Editing an antibody Fv against the phosphocarrier protein HPr

The target is HPr from Halanaerobium: MRVLEIKLENKSGLHARPASQFVSECQSFEAKIEVEKEGQTVNGKSIMSLMTLGASYGDSIKVKAEGKDEEIAVKKLKNLIKTFK

The starting antibody is: VH: DVQLQESGPSLVKPSQTLSLTCSVTGDSVADNDWSWIRKFPGNRLEYMGFVTYRGKAYYNPSLKSRISITRDTSKNQYYLDLNSVTTEDTATYYCANLPFVYWGQGTLVTVSA VL: DIVLTQSPATLSVTPGNSVSLSCRASQSIDNLLHWYQQKSHESPRLLIKYATTRLSGIPSRFSGSGSGTDFTLSINSVETEDFGMYFCQQLYKGTATFGGGTKLEIK

Here is the predicted structure of the unmutated complex.
Amino acid sequence: MRVLEIKLENKSGLHARPASQFVSECQSFEAKIEVEKEGQTVNGKSIMSLMTLGASYGDSIKVKAEGKDEEIAVKKLKNLIKTFK
Amino acid sequence: DVQLQESGPSLVKPSQTLSLTCSVTGDSVADNDWSWIRKFPGNRLEYMGFVTYRGKAYYNPSLKSRISITRDTSKNQYYLDLNSVTTEDTATYYCANLPFVYWGQGTLVTVSA
Amino acid sequence: DIVLTQSPATLSVTPGNSVSLSCRASQSIDNLLHWYQQKSHESPRLLIKYATTRLSGIPSRFSGSGSGTDFTLSINSVETEDFGMYFCQQLYKGTATFGGGTKLEIK
Repeated sequence: MRVLEIKLENKSGLHARPASQFVSECQSFEAKIEVEKEGQTVNGKSIMSLMTLGASYGDSIKVKAEGKDEEIAVKKLKNLIKTFK
Repeated sequence: DVQLQESGPSLVKPSQTLSLTCSVTGDSVADNDWSWIRKFPGNRLEYMGFVTYRGKAYYNPSLKSRISITRDTSKNQYYLDLNSVTTEDTATYYCANLPFVYWGQGTLVTVSA
Repeated sequence: DIVLTQSPATLSVTPGNSVSLSCRASQSIDNLLHWYQQKSHESPRLLIKYATTRLSGIPSRFSGSGSGTDFTLSINSVETEDFGMYFCQQLYKGTATFGGGTKLEIK
């Protein structure tokens, strides 16, 4: 299992288009992807579950990947999150 | 591959609880998120809610006081309970995965005295 | 609440012609909109996710466009198997609201 801890510095956080981009990227990996904020954990491959997290500008999240491609998943998801505007 | 099948009564009396089962094959209820949707006469669709792979449920606010979505991972099933039904709850009920790719065939439930 | 208004309510078309179905949101929902087809006596079928992304196995004559409040599902050269109901759904808020649908029928 690999874990990425990152602060959301984009205005929308994990809402709107950033959320759909994040979910689409997660769905490209075989690894199980979880997103945690303040003790709440949701499925990173589900837009509906991700929206329940309420991850906004300034929030810190943990992205957890477990599977054959877990290292690649964390690396690509970190890069993706850093591109959000 | 993934198949969902609704089961339960086709007729429920007003004020009773509507209880439905979704049986899942080709995937594990313990590993995914699962939803209920209904279609009213006149072709209006309403999303009802979902249960997460961790067993936490989220509901459409319009139904929150009356709805319960639960699961039994040992039977690979999840459930809908809708309390205090009225004739306005007459609909075809569907179970579906998230992200809404696999749907059951639907079951018509009529609420009538 | 987010209201999705689909128009027209009914669209009559001769097979071989092209059509466009409209879905308008009461507020911006960015690209968080899905399109479904539902034929008589069948379950809904997801066609387009996130306004523009066609699911695997969906014919290329289906395409989605739009962002914000105005969304379009286009069907180039309608085939007889395409007749039925079409719904849009917003995923911007947790109510996951559906539009009222457009019935596509033979002219």

Residues are numbered sequentially along each chain. The site centres on target Ile47 and Met48, a hydrophobic pair on a helix. The heavy chain reaches from Met48 across target Ser46, Ser49 and Thr52 to strands bearing Glu34 and Asn43. The light chain covers the hydrophobic pair and target Ala16, Arg17 and Ser20. Nothing is measured in a lab: every structure is computed, and every effect is judged from the modelled interface.

1. Heavy-chain Tyr58, in CDR-H2, hydrogen-bonds to target Gln40 and rests against Thr52. Does Tyr58Ala compromise binding relative to the starting design? Yes, predicted binding falls sharply, and the edit is dropped. No reliable placement of the antibody emerges, so the new contacts are unknown. A methyl group is probably too short to cover this edge of the site.

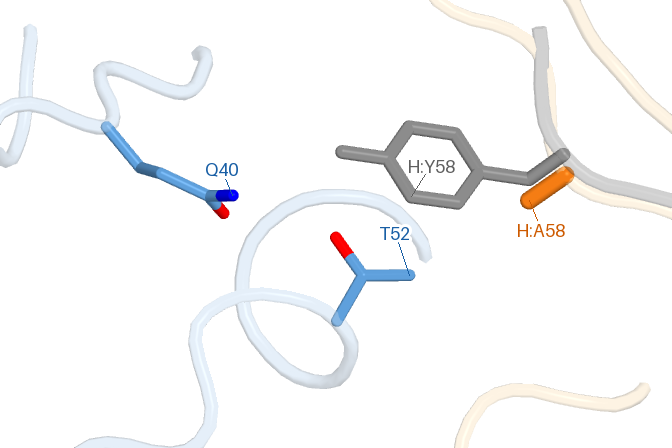
Heavy-chain Tyr58Ala is shown by target Gln40 and Thr52, with the old side chain gray, the new one orange and target residues blue. These views use one predicted model apiece and draw its polar contacts as dashes; the description keeps to bonds found in a majority of the models.

2. Heavy-chain Tyr53, in CDR-H2, hydrogen-bonds to target Glu34 and lies against it, Val42 and Asn43, while light-chain Ala96, in CDR-L3, touches target Met48. How do Tyr53Asn and Ala96Ser rate together? They are predicted to be beneficial, and both enter the running best. Asn53 keeps the Glu34 bond with less bulk, Ser96 still meets Met48, and light-chain Lys49 loses its hydrogen bond to target Gln27. A compact amide may suit the polar strand surface, but neither edit can be credited alone.

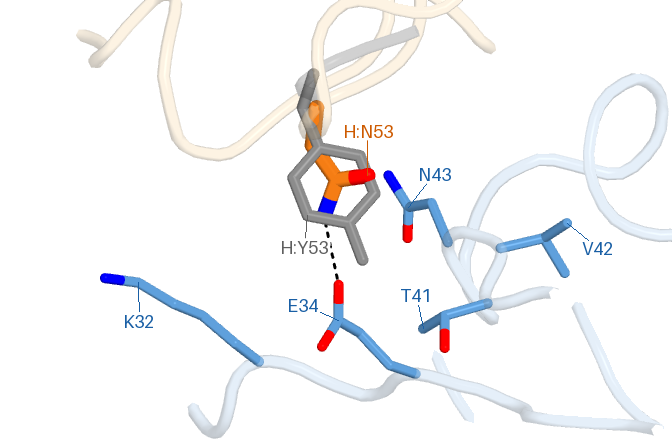
Heavy-chain Tyr53Asn is shown with target Lys32, Glu34, Thr41, Val42 and Asn43.

3. Heavy-chain Pro99, in CDR-H3, only grazes target Gln27. Does Pro99Asn damage binding? It doesn't; modelled binding improves, and the edit is carried forward. Asn99 makes the same faint contact, so contacts do not explain the gain. Removing proline's backbone constraint may let the loop settle more comfortably.

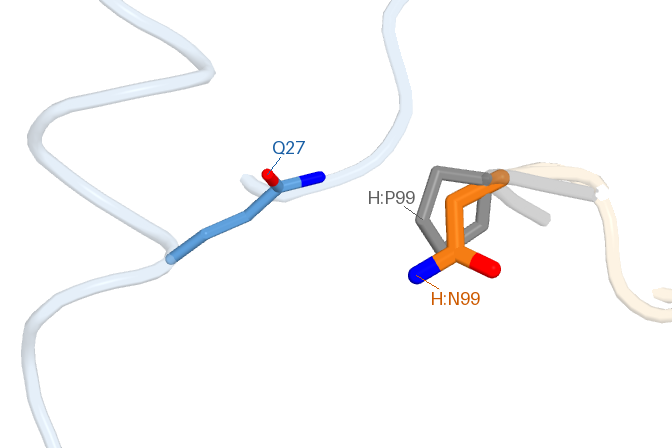
Heavy-chain Pro99Asn is shown beside target Gln27.

4. Heavy-chain Trp34, in CDR-H1, has no lasting contact with the target. Does Trp34Phe compromise binding relative to the running best? No, it is a predicted improvement, and it is kept. Phe34 also stays off the target, but heavy-chain Asp33 gains a hydrogen bond to target Asn43, and heavy-chain Asn53 settles against that same residue. Light-chain Tyr50 loses contact with target Ile47. The smaller ring may act indirectly, by repositioning its neighbours.

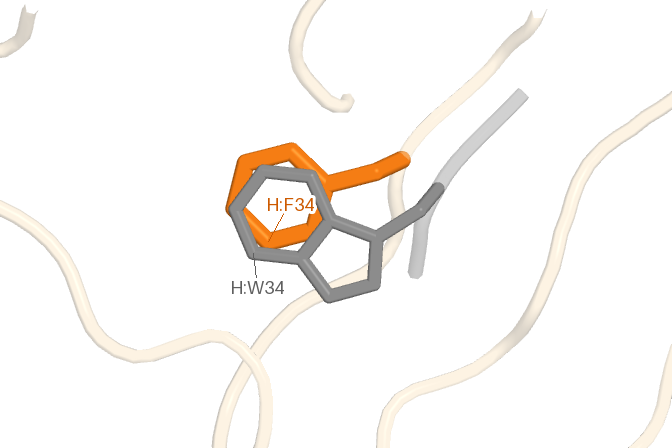
Heavy-chain Trp34Phe is shown with no target residue near enough to draw.

5. Heavy-chain Phe50, in CDR-H2, presses against target Met48 and Ser49. How does Phe50Leu rate as a modification? It is predicted to be harmful, so Phe50 stays. Leucine only skims those residues. Although still hydrophobic, it seems to lack the reach and broad face of the ring.

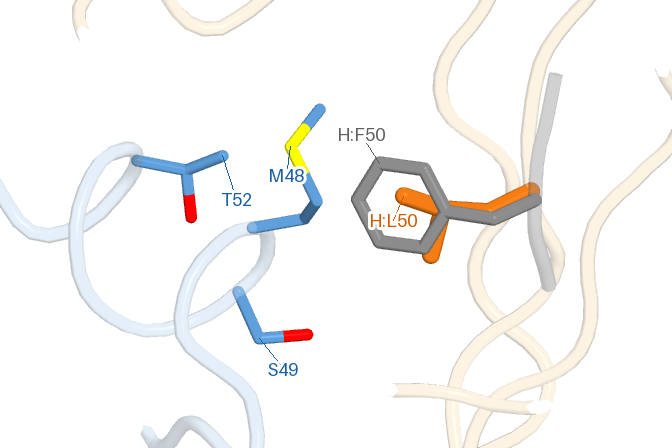
Heavy-chain Phe50Leu is shown with target Met48, Ser49 and Thr52.

6. Heavy-chain Asn32, in CDR-H1, brushes target Asn43. Does Asn32Phe damage binding? It does; computed binding suffers, and the edit is discarded. The ring adds no firm contact of its own. Heavy-chain Asp33 loses its close fit against target Ser46, while light-chain Tyr50 regains target Ile47. The extra bulk may disturb neighbouring Asp33.

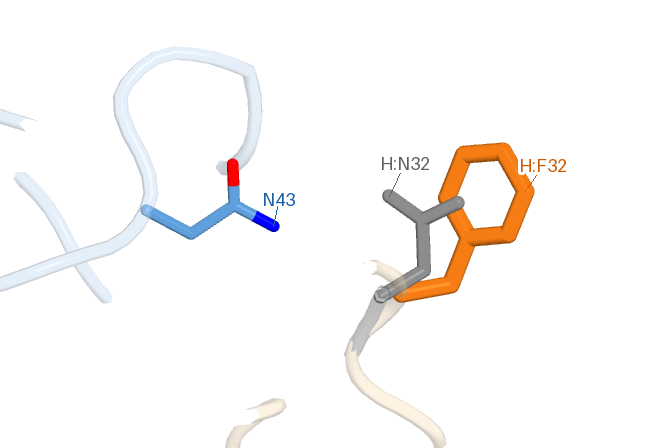
Heavy-chain Asn32Phe is shown beside target Asn43.

7. Light-chain Leu32, in CDR-L1, nestles among target Ala16, Ile47 and Met51. Does Leu32Asp compromise binding? Yes, the predicted loss is large, and Leu32 stays. The modelled complex is too uncertain for its contacts to be read. A likely cause is the cost of pulling a charged carboxylate out of water and onto a nonpolar patch.

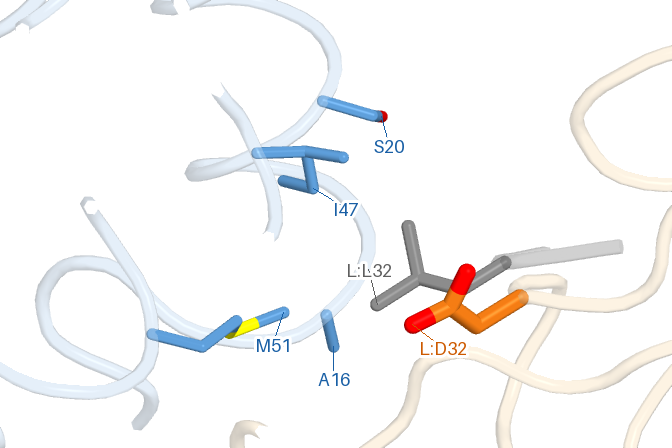
Light-chain Leu32Asp is shown with target Ala16, Ser20, Ile47 and Met51.

8. Heavy-chain Leu98, in CDR-H3, lies against target Lys45 and Ser46 in the running best. How does Leu98Phe rate? It is expected to be neutral and is not adopted. Phe98 keeps Lys45 and trades Ser46 for target Gln27, so the gain and loss may cancel.

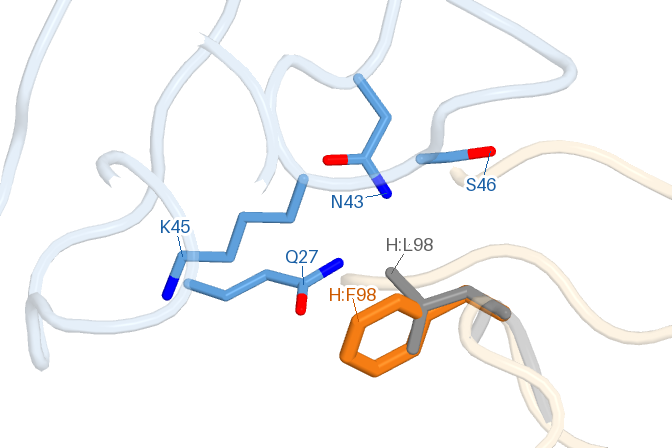
Heavy-chain Leu98Phe is shown with target Gln27, Asn43, Lys45 and Ser46.

9. Heavy-chain Asp31, in CDR-H1, forms a salt bridge with target Lys32, and heavy-chain Leu98 meets target Lys45 and Ser46. Do Asp31Trp and Leu98His together damage binding? They don't; predicted binding is stable, though neither is kept. Trp31 gives up the bridge and just reaches target Asn43, His98 retains Lys45, and light-chain Tyr50 regains target Ile47. The bridge may be worth little, as is common for exposed charge pairs, or the other changes may offset its loss.

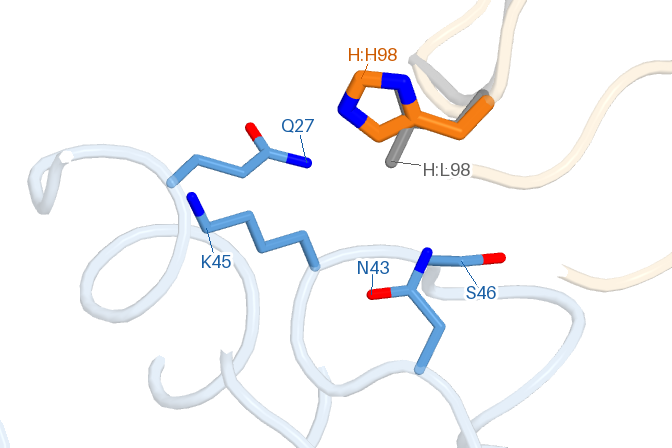
Heavy-chain Leu98His is shown with target Gln27, Asn43, Lys45 and Ser46.

10. Heavy-chain Phe50 covers target Met48 and Ser49. Does Phe50Ile compromise binding? Yes, modelled binding weakens, and the running best stands. Ile50 makes only glancing contact with target Ser46 and Met48. New contacts from heavy-chain Asp33 to target Asn43 and from light-chain Tyr50 to target Ile47 do not compensate. As with leucine, an aliphatic side chain appears unable to fill the ring's place.

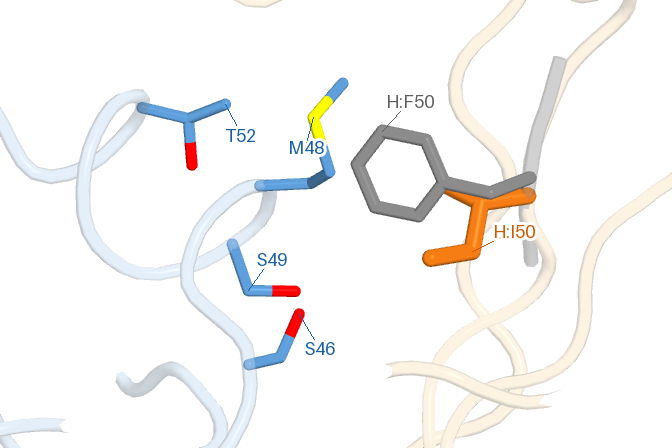
Heavy-chain Phe50Ile is shown with target Ser46, Met48, Ser49 and Thr52.

11. In the running best, heavy-chain Tyr58 leans on target Thr52. How does Tyr58Asp rate? It is computed to be harmful and is set aside. Asp58 hardly reaches Thr52, and target Asn43 loses both its hydrogen bond with heavy-chain Asp33 and its contact with heavy-chain Asn53. Together with round 1, this suggests that the large ring steadies this side of the interface.

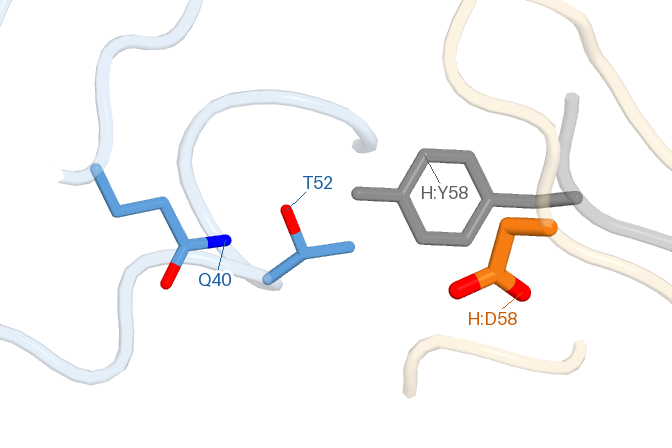
Heavy-chain Tyr58Asp is shown with target Gln40 and Thr52.

12. Light-chain Leu91, in CDR-L3, sits against target Ile47 and Met48. Does Leu91Ile damage binding? It does; predicted binding suffers, and Leu91 remains. Ile91 touches the same pair, and heavy-chain Asp33 adds close contact with target Asn43, so the contacts leave the loss unexplained. Branching nearer the backbone may fit this spot less well.

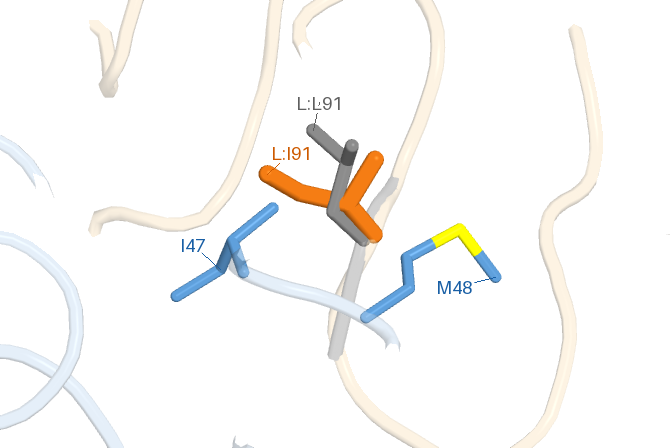
Light-chain Leu91Ile is shown with target Ile47 and Met48.

13. Light-chain Tyr50, in CDR-L2, rests on target Ser20. Does Tyr50Thr compromise binding? Yes, computed binding drops steeply, and the edit is rejected. Thr50 scarcely meets Ser20, light-chain Leu32 loses target Met51, and light-chain Ser67 loses its hydrogen bond to target Arg17. The ring may help seat the light chain along this helix.

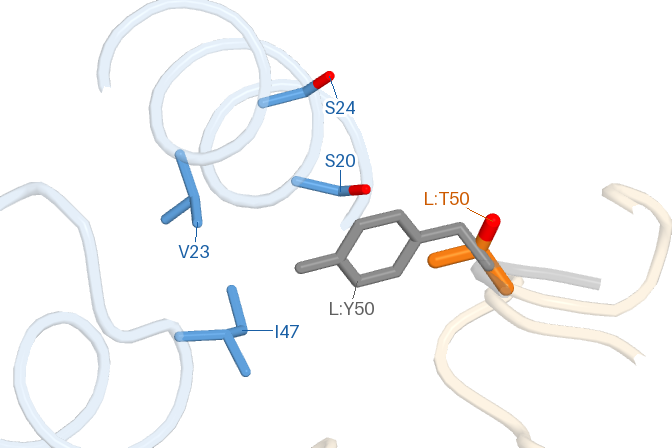
Light-chain Tyr50Thr is shown with target Ser20, Val23, Ser24 and Ile47.

14. How does light-chain Tyr50Ala rate, with a methyl group replacing the ring that lies on target Ser20? It is predicted to be very harmful, so Tyr50 stays. Ala50 only grazes Ser20, and light-chain Asn31 loses its hydrogen bond there. Target Asn43 also loses its bond to heavy-chain Asp33 and its contact with heavy-chain Asn53. Contacts form elsewhere, including hydrogen bonds from heavy-chain Asn99 to the target Lys45 backbone and from light-chain Lys49 to target Gln27, but they apparently cannot replace the ring's support.

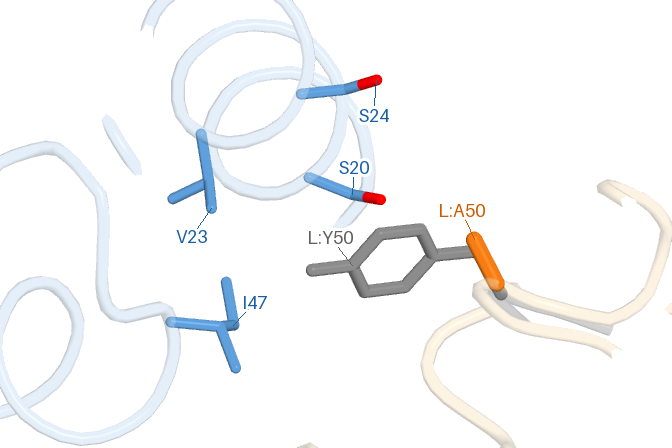
Light-chain Tyr50Ala is shown with target Ser20, Val23, Ser24 and Ile47.

15. In CDR-L1, light-chain Asn31 touches target Arg17 and hydrogen-bonds to Ser20, while light-chain Leu32 meets target Ala16, Ile47 and Met51. Do Asn31Gln and Leu32Gly together damage binding? They do; modelled binding suffers badly, and neither is kept. Gln31 bonds to Arg17 instead of Ser20, and Gly32 holds no consistent contact. Light-chain Leu91 loses target Met48, while light-chain Tyr92 gains target Ala16. The loop's fit probably shifts, but this round cannot separate the edits.

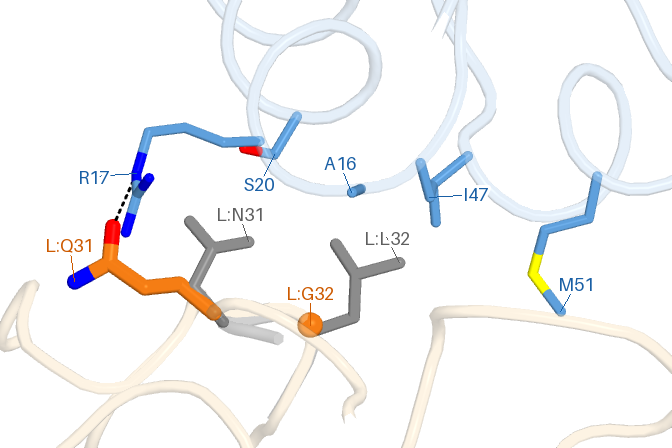
Light-chain Asn31Gln and Leu32Gly are shown with target Ala16, Arg17, Ser20, Ile47 and Met51.

16. Light-chain Tyr92, in CDR-L3, lightly brushes target Ala16 and Met51. Does Tyr92Ile compromise binding? No, it is predicted to roughly match the running best, which stays unchanged. Ile92 retains only a faint contact with Met51, suggesting that this ring contributes little.

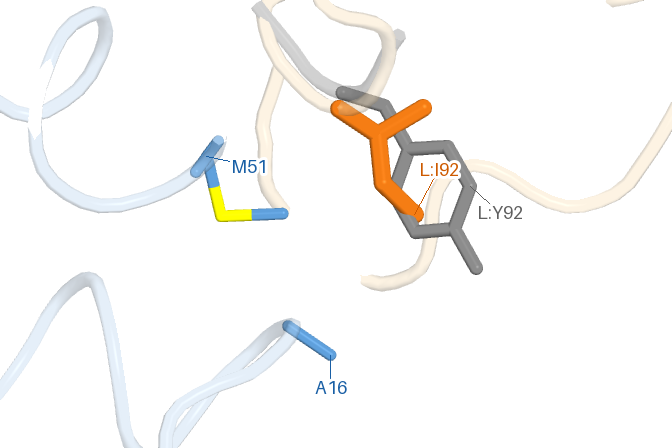
Light-chain Tyr92Ile is shown with target Ala16 and Met51.

17. Heavy-chain Leu98 contacts target Lys45 and Ser46, and light-chain Leu32 contacts target Ala16, Ile47 and Met51. How do Leu98Phe and Leu32Gly rate together? They are computed to be neutral and are not carried forward. Phe98 meets target Gln27 and Lys45, while Gly32 has no stable partner. Light-chain Tyr92 gains target Ala16, and light-chain Ser67 and Leu91 lose target Arg17 and Met48, respectively. Glycine is tolerated here, so the loss in round 15 may owe more to Asn31Gln, unless Phe98 is compensating.

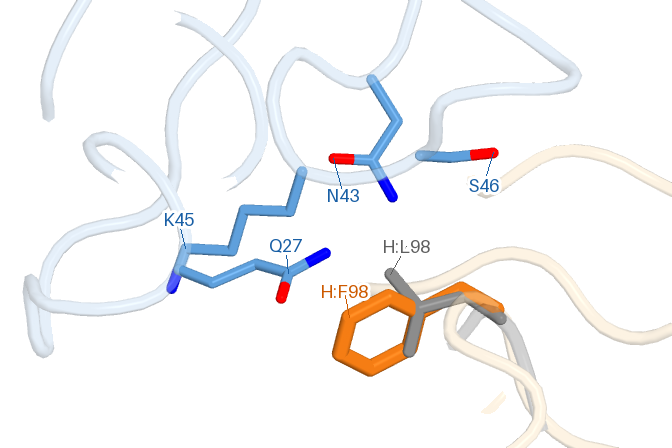
Heavy-chain Leu98Phe is shown near target Gln27, Asn43, Lys45 and Ser46.

18. Does light-chain Tyr50Asp, which swaps the ring against target Ser20 for a carboxylate, damage binding? It does; predicted binding suffers, though less than with threonine or alanine, and the edit is dropped. Asp50 hydrogen-bonds to Ser20, while light-chain Asn31 loses its own bond there and light-chain Leu32 loses target Met51. Heavy-chain Asp33 adds close contact with target Asn43. The new bond may partly make up for the missing ring.

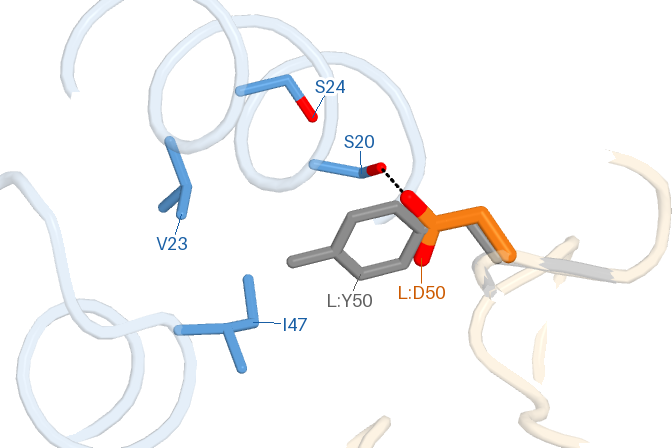
Light-chain Tyr50Asp is shown with target Ser20, Val23, Ser24 and Ile47.

The best design overall comes from round 4 and is predicted to bind far better than the start. It carries heavy-chain Trp34Phe, Tyr53Asn and Pro99Asn, with light-chain Ala96Ser: VH: DVQLQESGPSLVKPSQTLSLTCSVTGDSVADNDFSWIRKFPGNRLEYMGFVTNRGKAYYNPSLKSRISITRDTSKNQYYLDLNSVTTEDTATYYCANLNFVYWGQGTLVTVSA VL: DIVLTQSPATLSVTPGNSVSLSCRASQSIDNLLHWYQQKSHESPRLLIKYATTRLSGIPSRFSGSGSGTDFTLSINSVETEDFGMYFCQQLYKGTSTFGGGTKLEIK

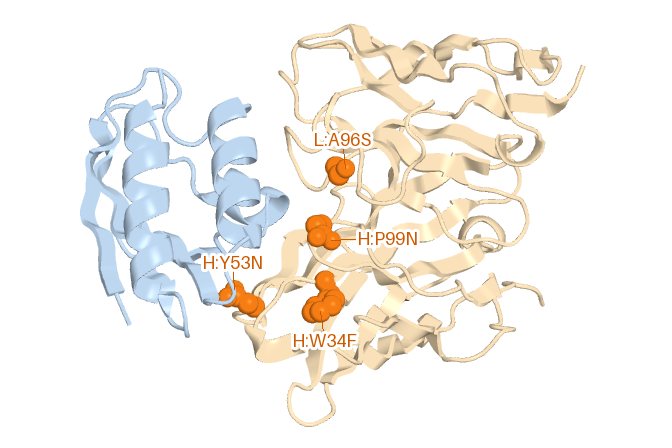
The final complex shows the target in pale blue, the antibody in pale orange and the changed side chains as orange spheres.

For this target, the predictions favor a closely fitted hydrophobic centre over Ile47 and Met48, with an aromatic ring at heavy-chain position 50 and leucine rather than isoleucine at light-chain position 91. On the flanks, they favor heavy-chain Tyr58 against target Thr52 and light-chain Tyr50 against target Ser20.

The favored design surrounds this centre with polar partners. Heavy-chain Asp33 bonds to target Asn43, Ser46 and Ser49, heavy-chain Asn53 and Arg54 engage target Glu34, and light-chain Asn31 bonds to target Ser20, although none is tested alone. The predictions also favor heavy-chain Phe34 and Asn99, which probably help through loop shape. Heavy-chain positions 31 and 98 and light-chain position 92 tolerate the replacements tried, without gain.

The changes to avoid, by these predictions, are shrinking the central or flanking rings, putting a bulky ring at heavy-chain position 32, placing a negative charge at light-chain position 32, and combining light-chain Asn31Gln with Leu32Gly.